User: Which surface does this minibinder cover? The target is an HTH cro/C1-type domain-containing protein from Microbacteriaceae, or possibly one domain of it.

Target sequence: MPAEQDPEIEAEEILKQIFASNLRAYRRERGISQLALANELGLSPAYYGSIERGQRNLQFSTVGRIADSIGVHPFDLLTGHEPPPEDDDE

Starting binder: SREEFAKKIAKAFVKKFKEKGGEVDENDIKQIVLEVGLEFDLTLRFVYKVIQFLKKVKEEGIEFDDDLKPYLIKALLKIMEEEEEEEEEEEEEQ

Co-folded model of the target and the binder:
């Protein structure tokens, strides 16, 4: 019997995915690489990459520092953004 | 502390619930949890769990009475305990 996705697990990951999507959109709008933005944020490229893949359960202090660094309110990174098409040239 | 977080969420939700006659919308819930979550430096996963719990409470049509706030506090403390266990399992990744 094929496994059904657990809606609770998928729901738990939504904020991580919204944050990743908003941050990726910001980076794409500036036209810079993941490496360049990771360096601007003071994050390792691997850690930053995992953030953009929605794989990091960030604390709000980290969300706040990233938001301050790019000049937006932290809630702007956590609301209302639909995932853009995949960008696989990074 | 955990109790302070749970009490703040429960108090804010009950207040909003009373103000709107039970018509608390998703944005109200998000606003409450995100603001308190920032104060207590919570994780994104935990904040989302709390948001979903409060949405479920609203959808189930729970009555306005004196038992709502204590119920919310108790349920939130349980959610916090479960999330802390998951975070401990993830320490190896830091």

Advisor: It covers a hydrophobic patch formed by the target's Leu15, Phe60, Phe75 and Leu78, bordered by charged residues such as Glu12 and Lys16 and by a loop running from Asn57 to Gln59. The binder meets it mainly with its second and third helices and the loop between them. All structures and binding effects here are predictions, not measurements, and may be mistaken.

User: Each step swaps binder residues in the parent sequence, meaning the best design so far. What does Asp41Pro/Glu93Asp do?

Advisor: It is predicted to bind worse. The binder's loop residue Asp41 hydrogen-bonds to the target's Ser61 and the backbone of Phe60 and Ser61, while Glu93, in the fourth helix, only grazes the target's Arg56. The variant cannot be placed reliably. Proline lacks the carboxylate for those bonds, a plausible cause, though the swaps are not separated.

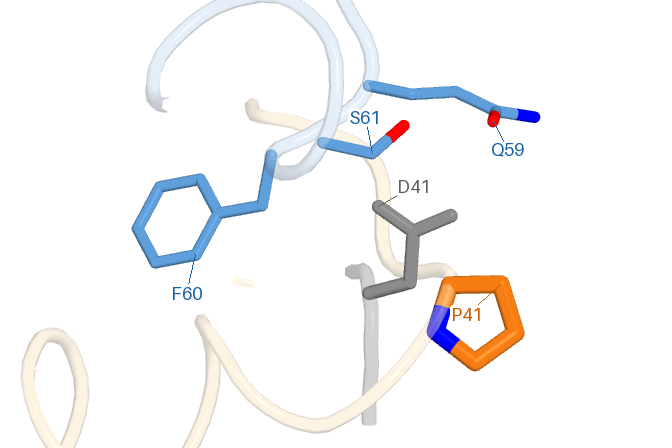
Asp41Pro near the target's Gln59, Phe60 and Ser61, with the old side chain gray, the new one orange and target residues blue. Each close-up shows one of several predicted models, with close polar atoms joined by dashes; a bond that most other predictions lack is treated as absent in the text.

User: What about Leu44Asn/Tyr48Phe, in the third helix?

Advisor: The calculation disfavors the pair. The binder's Leu44 nestles among the target's Leu15, Lys16, Leu58, Phe60, Val63 and Leu78, and its Tyr48 lies against the target's Ala11, Glu12, Ile14 and Leu15. No dependable pose emerges. Polar asparagine probably suits that greasy hollow poorly, but the lost tyrosine hydroxyl could also contribute.

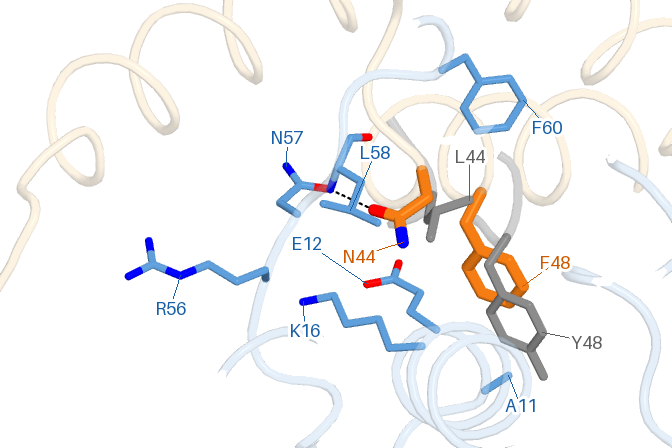
Leu44Asn/Tyr48Phe with target residues including Ala11, Glu12, Leu58 and Phe60.

User: And Leu38Gly, in the second helix?

Advisor: This is computed to be unfavorable, and the binder's position becomes uncertain. Leu38 rests on the target's Phe60. Glycine offers that ring no side chain and tends to loosen helices, either of which could explain the result.

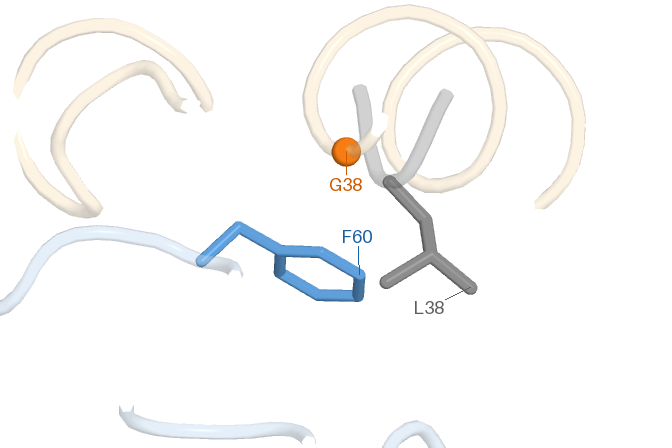
Leu38Gly beside the target's Phe60.

User: How does Glu90Tyr fare?

Advisor: It is predicted to bind worse, with no trustworthy placement. Glu90, in the binder's fourth helix, only brushes the target's Asn57, so its contacts do not explain the outcome.

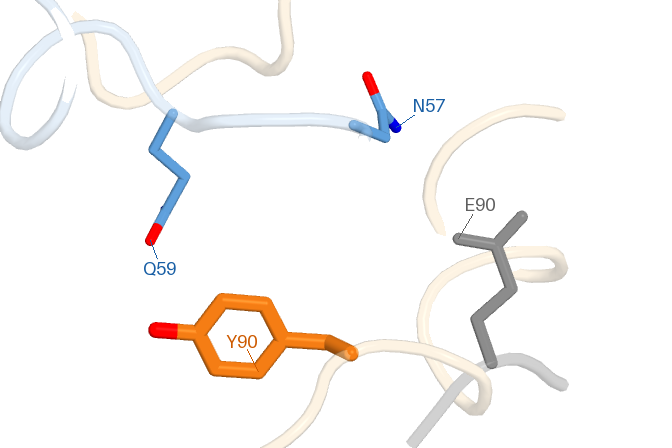
Glu90Tyr, overlaid on the parent's pose, near the target's Asn57 and Gln59.

User: What about Glu90Lys at the same position?

Advisor: It too is disfavored by the calculation, and again the pose is unresolved. Both replacements remove a negative charge, which might matter, but the faint contact with the target's Asn57 establishes no cause.

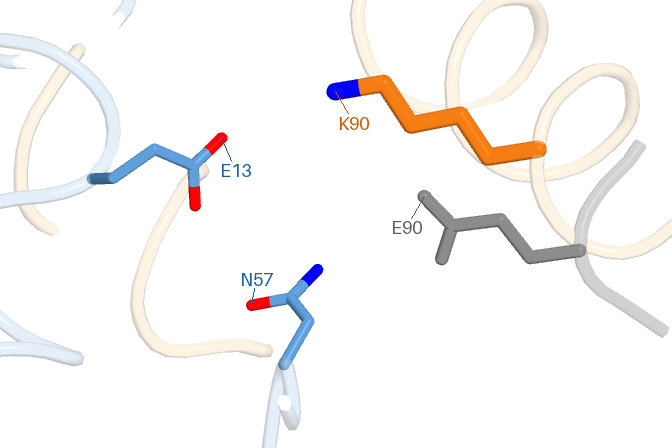
Glu90Lys with the target's Glu13 and Asn57.

User: What happens with Asp41Ala/Leu42Tyr, in the loop?

Advisor: The pair is computed to be unfavorable and leaves the docking uncertain. Alanine cannot make Asp41's side-chain hydrogen bonds to the target's Phe60 and Ser61. The binder's Leu42 bonds backbone to backbone with that same Phe60, and a bulky tyrosine might disturb the loop. Either swap could be responsible.

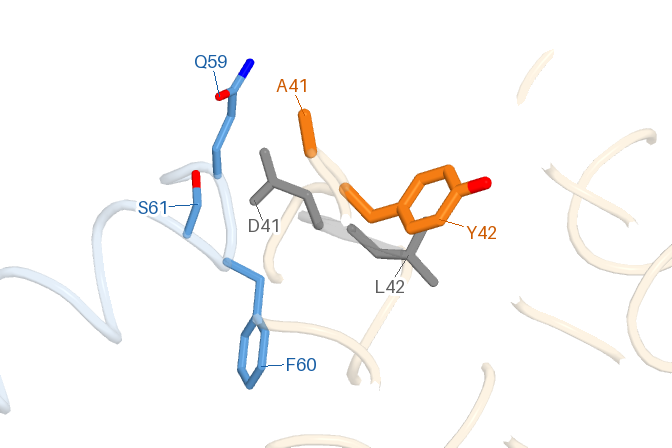
Asp41Ala/Leu42Tyr beside the target's Gln59, Phe60 and Ser61.

User: And Ala12Arg, in the first helix?

Advisor: It is predicted to bind far better and becomes the parent sequence. Neither alanine nor arginine makes steady contact with the target here. Elsewhere, the binder's Gln31 now meets the target's Phe75, while its Asp41 gains a hydrogen bond to the target's Gln59 and its Thr43 settles against that same residue. The effect appears indirect, perhaps through the binder's own fold.

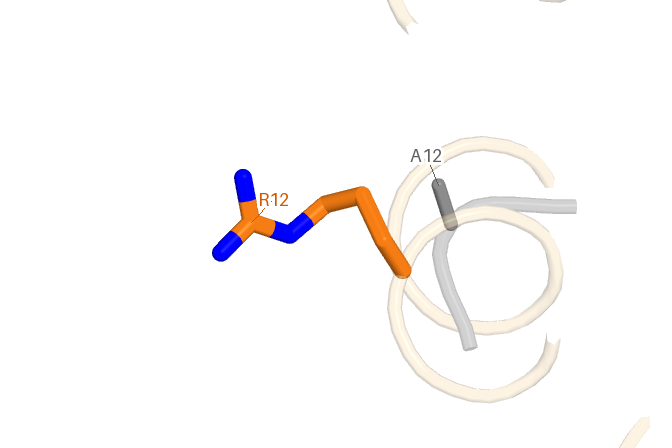
Ala12Arg, with the earlier binder overlaid on the variant's pose and no target residue near enough to draw.

User: What does Glu35Phe do in the second helix?

Advisor: The calculation disfavors it. The binder's Glu35 lies against the target's Phe75, whereas phenylalanine hardly reaches it. An aromatic partner nearby is evidently not enough: the flexible glutamate may follow this surface more easily than a rigid ring.

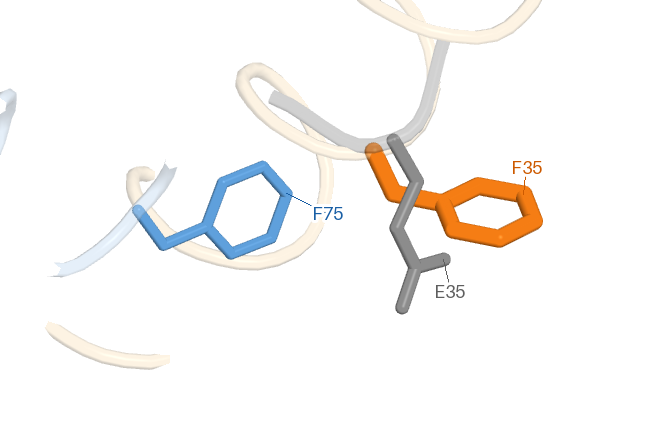
Glu35Phe next to the target's Phe75.

User: How about Leu42Ala?

Advisor: It is predicted to bind far worse. The backbone hydrogen bond to the target's Phe60 survives, but the binder's neighboring Asp41 loses its bond to the target's Gln59. The leucine side chain may therefore brace the loop from within the binder.

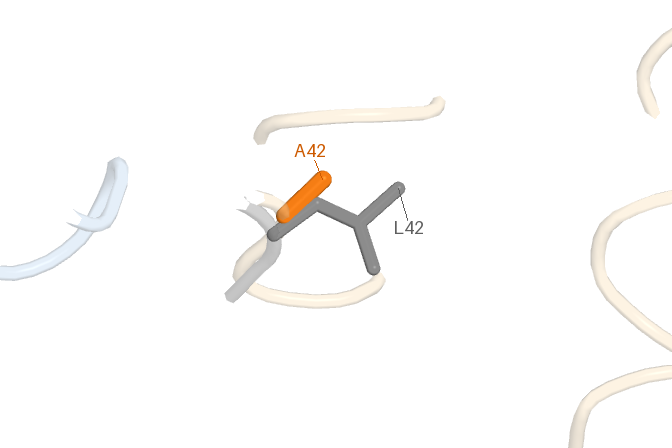
Leu42Ala, with no target residue close enough to be drawn.

User: And Leu44Met?

Advisor: This is computed to be strongly unfavorable. Methionine keeps the backbone bonds to the target's Asn57 and Leu58 and reaches its Phe19, but gives up Val63 and Leu78. The binder's Leu38 picks up the target's Pro74, yet the contacts gained with Ala12Arg all disappear. The hollow seems to select for shape as well as greasiness, with the longer, unbranched chain perhaps shifting the binder.

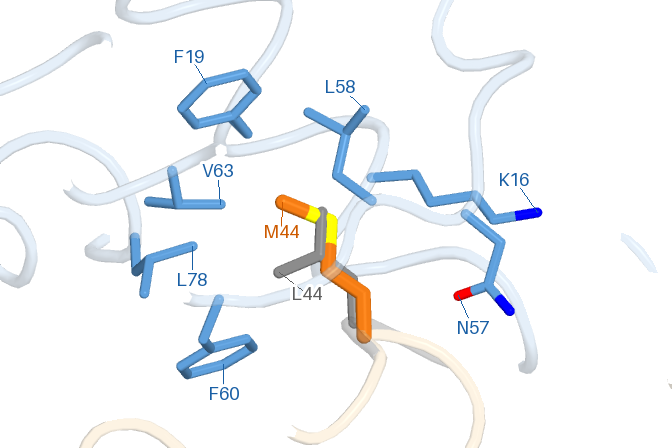
Leu44Met among target residues including Phe19, Leu58, Phe60, Val63 and Leu78.

User: What about Leu38Phe?

Advisor: The calculation favors it, and it is carried forward. In the parent, Leu38 touches the target's Phe60 and Phe75. Phenylalanine keeps both and extends to Pro74 and Leu78, although the binder's Leu44 loses touch with that Leu78. The broad ring probably covers this hydrophobic patch more fully.

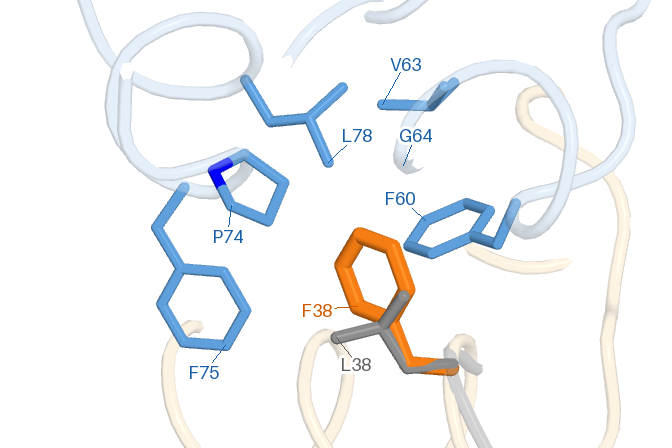
Leu38Phe with target residues including Phe60, Pro74, Phe75 and Leu78.

User: What comes of Gln31Arg/Leu34Phe, both in the second helix?

Advisor: The pair is predicted to bind better, so both swaps enter the parent sequence. Arg31 only skims the target's Phe75, where glutamine rested against it. Phe34 retains leucine's contacts with the target's Phe60, Phe75 and Leu78 and adds Thr79, while the binder's Leu44 regains the target's Val63. Fuller hydrophobic coverage is a reasonable explanation, but neither swap is tested alone.

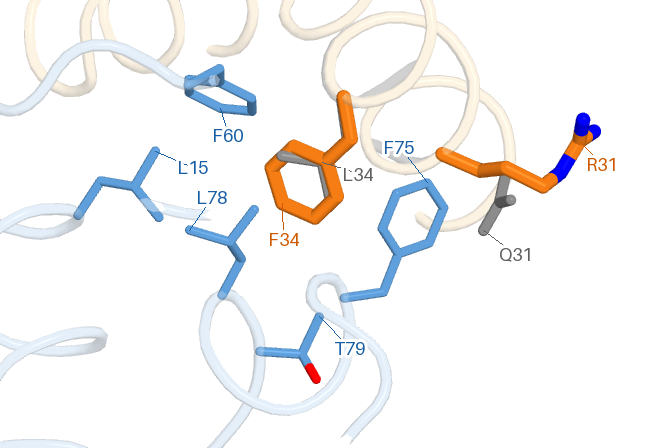
Gln31Arg/Leu34Phe near the target's Leu15, Phe60, Phe75, Leu78 and Thr79.

User: And Phe38Tyr/Leu44Glu?

Advisor: Together they are strongly disfavored by the calculation. Tyr38 keeps the target's Phe60 and Pro74 but loses Phe75 and Leu78. Glu44 adds a hydrogen bond to the backbone of the target's Leu58, yet leaves Leu15, Lys16 and Phe60. The binder's Arg45 also loses its salt bridge with the target's Glu13. Both swaps put polar groups into greasy surroundings, probably at a cost in shed water, and their shares are unknown.

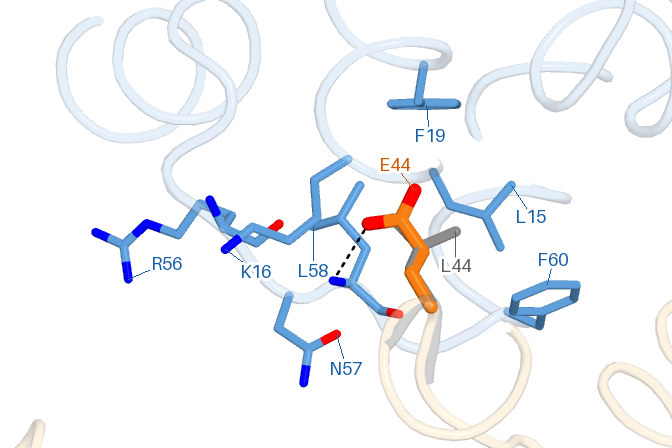
The Leu44Glu swap among target residues including Leu15, Lys16, Leu58 and Phe60.

User: How does Arg45His do, in the third helix?

Advisor: It is predicted to bind about the same, so the parent stays. Arg45 leans on the target's Asn57 and forms a salt bridge with Glu13, but also sits near the positive Lys16. Histidine keeps only the backbone bond to Asn57. Lost attraction and relieved repulsion may roughly cancel.

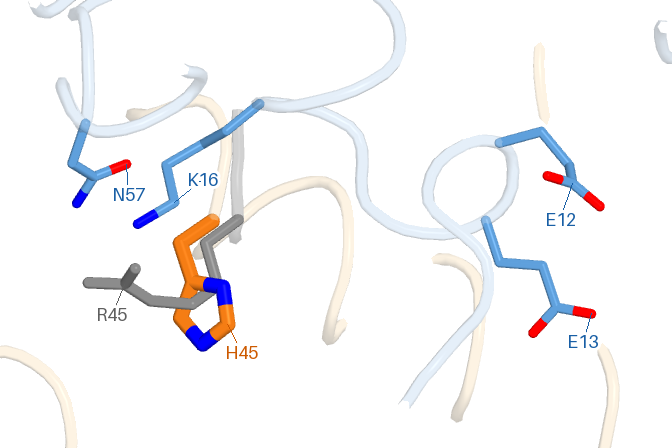
Arg45His with the target's Glu12, Glu13, Lys16 and Asn57.

User: And Arg45Asn?

Advisor: The calculation is neutral here too, and arginine remains. Asparagine gives up the salt bridge, touches the target's Lys16 and Asn57, and preserves the backbone bond to Asn57. All three residues make that bond, suggesting that the main chain matters more here than the side chain.

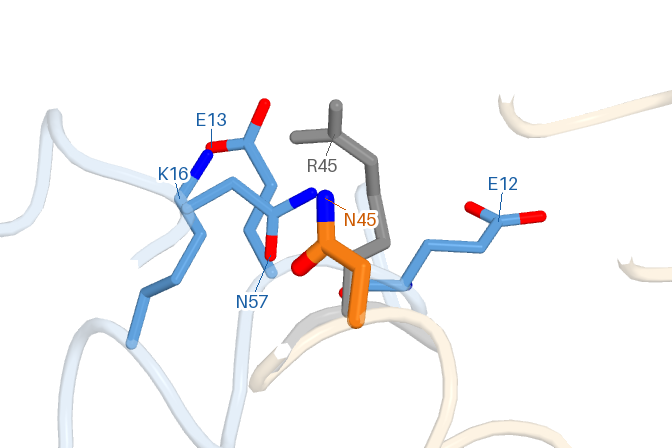
Arg45Asn with the target's Glu12, Glu13, Lys16 and Asn57.

User: What does Asp41Leu do?

Advisor: It is predicted to bind far worse, with no credible pose. The parent's Asp41 hydrogen-bonds to the target's Gln59 and Ser61 and to the backbone of Phe60 and Ser61. Leucine is similar in shape but cannot accept those bonds with its side chain. This single swap supports the inference that the polar network matters, consistent with the proline and alanine variants.

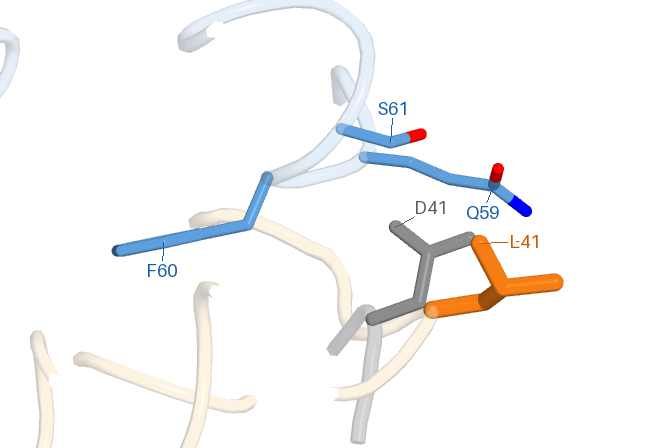
Asp41Leu facing the target's Gln59, Phe60 and Ser61.

User: What about Tyr48Ala?

Advisor: It is computed to be favorable and joins the parent sequence. Alanine keeps contact with the target's Glu12 and Leu15 while giving up Ala11 and Ile14. Lost contacts alone do not explain a gain, but a small, helix-friendly residue may let the binder sit more comfortably against the target's helix.

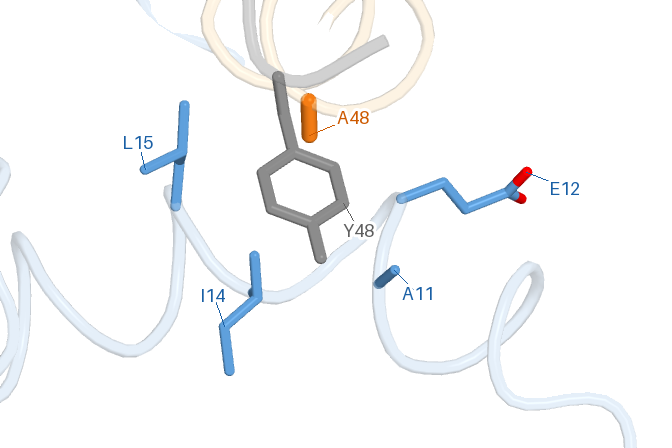
Tyr48Ala against the target's Ala11, Glu12, Ile14 and Leu15.

User: And Thr43Gly, in the loop?

Advisor: The calculation disfavors it. Thr43 hydrogen-bonds to the target's Asn57 and lies along Asn57, Leu58 and Gln59, which glycine only grazes. The binder's Asp41 trades its side-chain hold on the target's Gln59 for a backbone bond, and its Arg45 loses the salt bridge to the target's Glu13. Threonine probably both grips the target and steadies the loop.

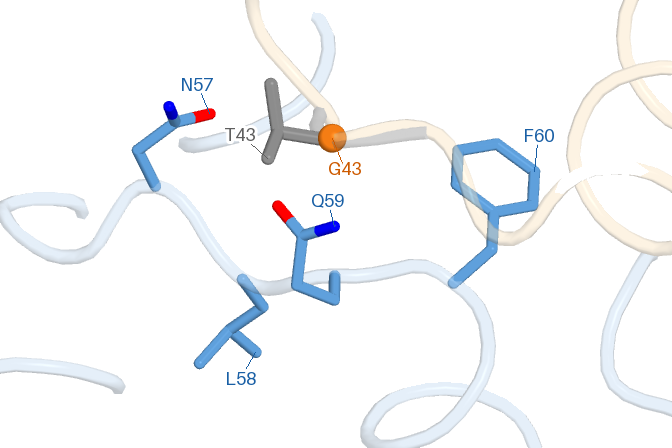
Thr43Gly along the target's Asn57, Leu58, Gln59 and Phe60.

User: Which design is best overall, and what does this target want from a binder?

Advisor: The best carries Ala12Arg/Gln31Arg/Leu34Phe/Leu38Phe/Tyr48Ala. It is predicted to bind far better than the start, with a confidently modelled interface.

Final binder: SREEFAKKIAKRFVKKFKEKGGEVDENDIKRIVFEVGFEFDLTLRFVAKVIQFLKKVKEEGIEFDDDLKPYLIKALLKIMEEEEEEEEEEEEEQ

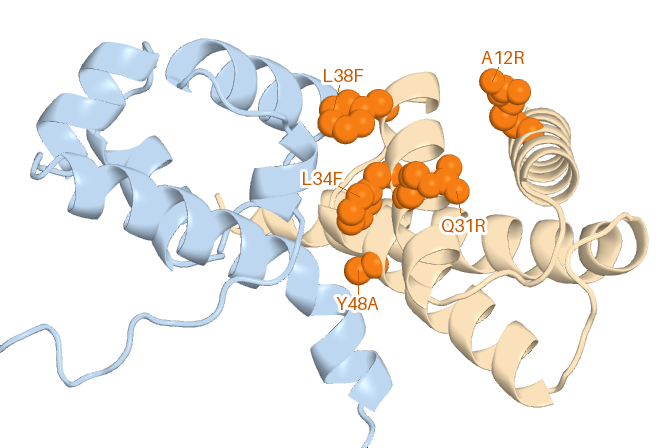
The whole final complex, with the target pale blue, the binder pale orange and side chains that differ from the start as orange spheres.

The predictions favor a hydrophobic center held beside a precisely bonded loop. The binder's Phe34 and Phe38 cover the patch around the target's Phe60 and Phe75, though Phe34 is only tested alongside Arg31. Leucine is preferred at binder position 44, among the target's Leu15, Leu58, Phe60 and Val63.

In the binder's loop, the predictions favor Asp41 for hydrogen bonds to the target's Gln59, Phe60 and Ser61, Thr43 for its bond to the target's Asn57, and Leu42 as a likely brace. Binder position 48 does better with small alanine than with tyrosine, position 45 tolerates different polar side chains, and arginine at position 12 helps without steady target contact.

The calculations argue against removing the carboxylate at binder position 41, trimming the side chains at 38, 42 or 43, and placing phenylalanine at 35, methionine at 44, or tyrosine or lysine at 90. Judging from paired swaps, they also favor keeping polar groups out of the hydrophobic center.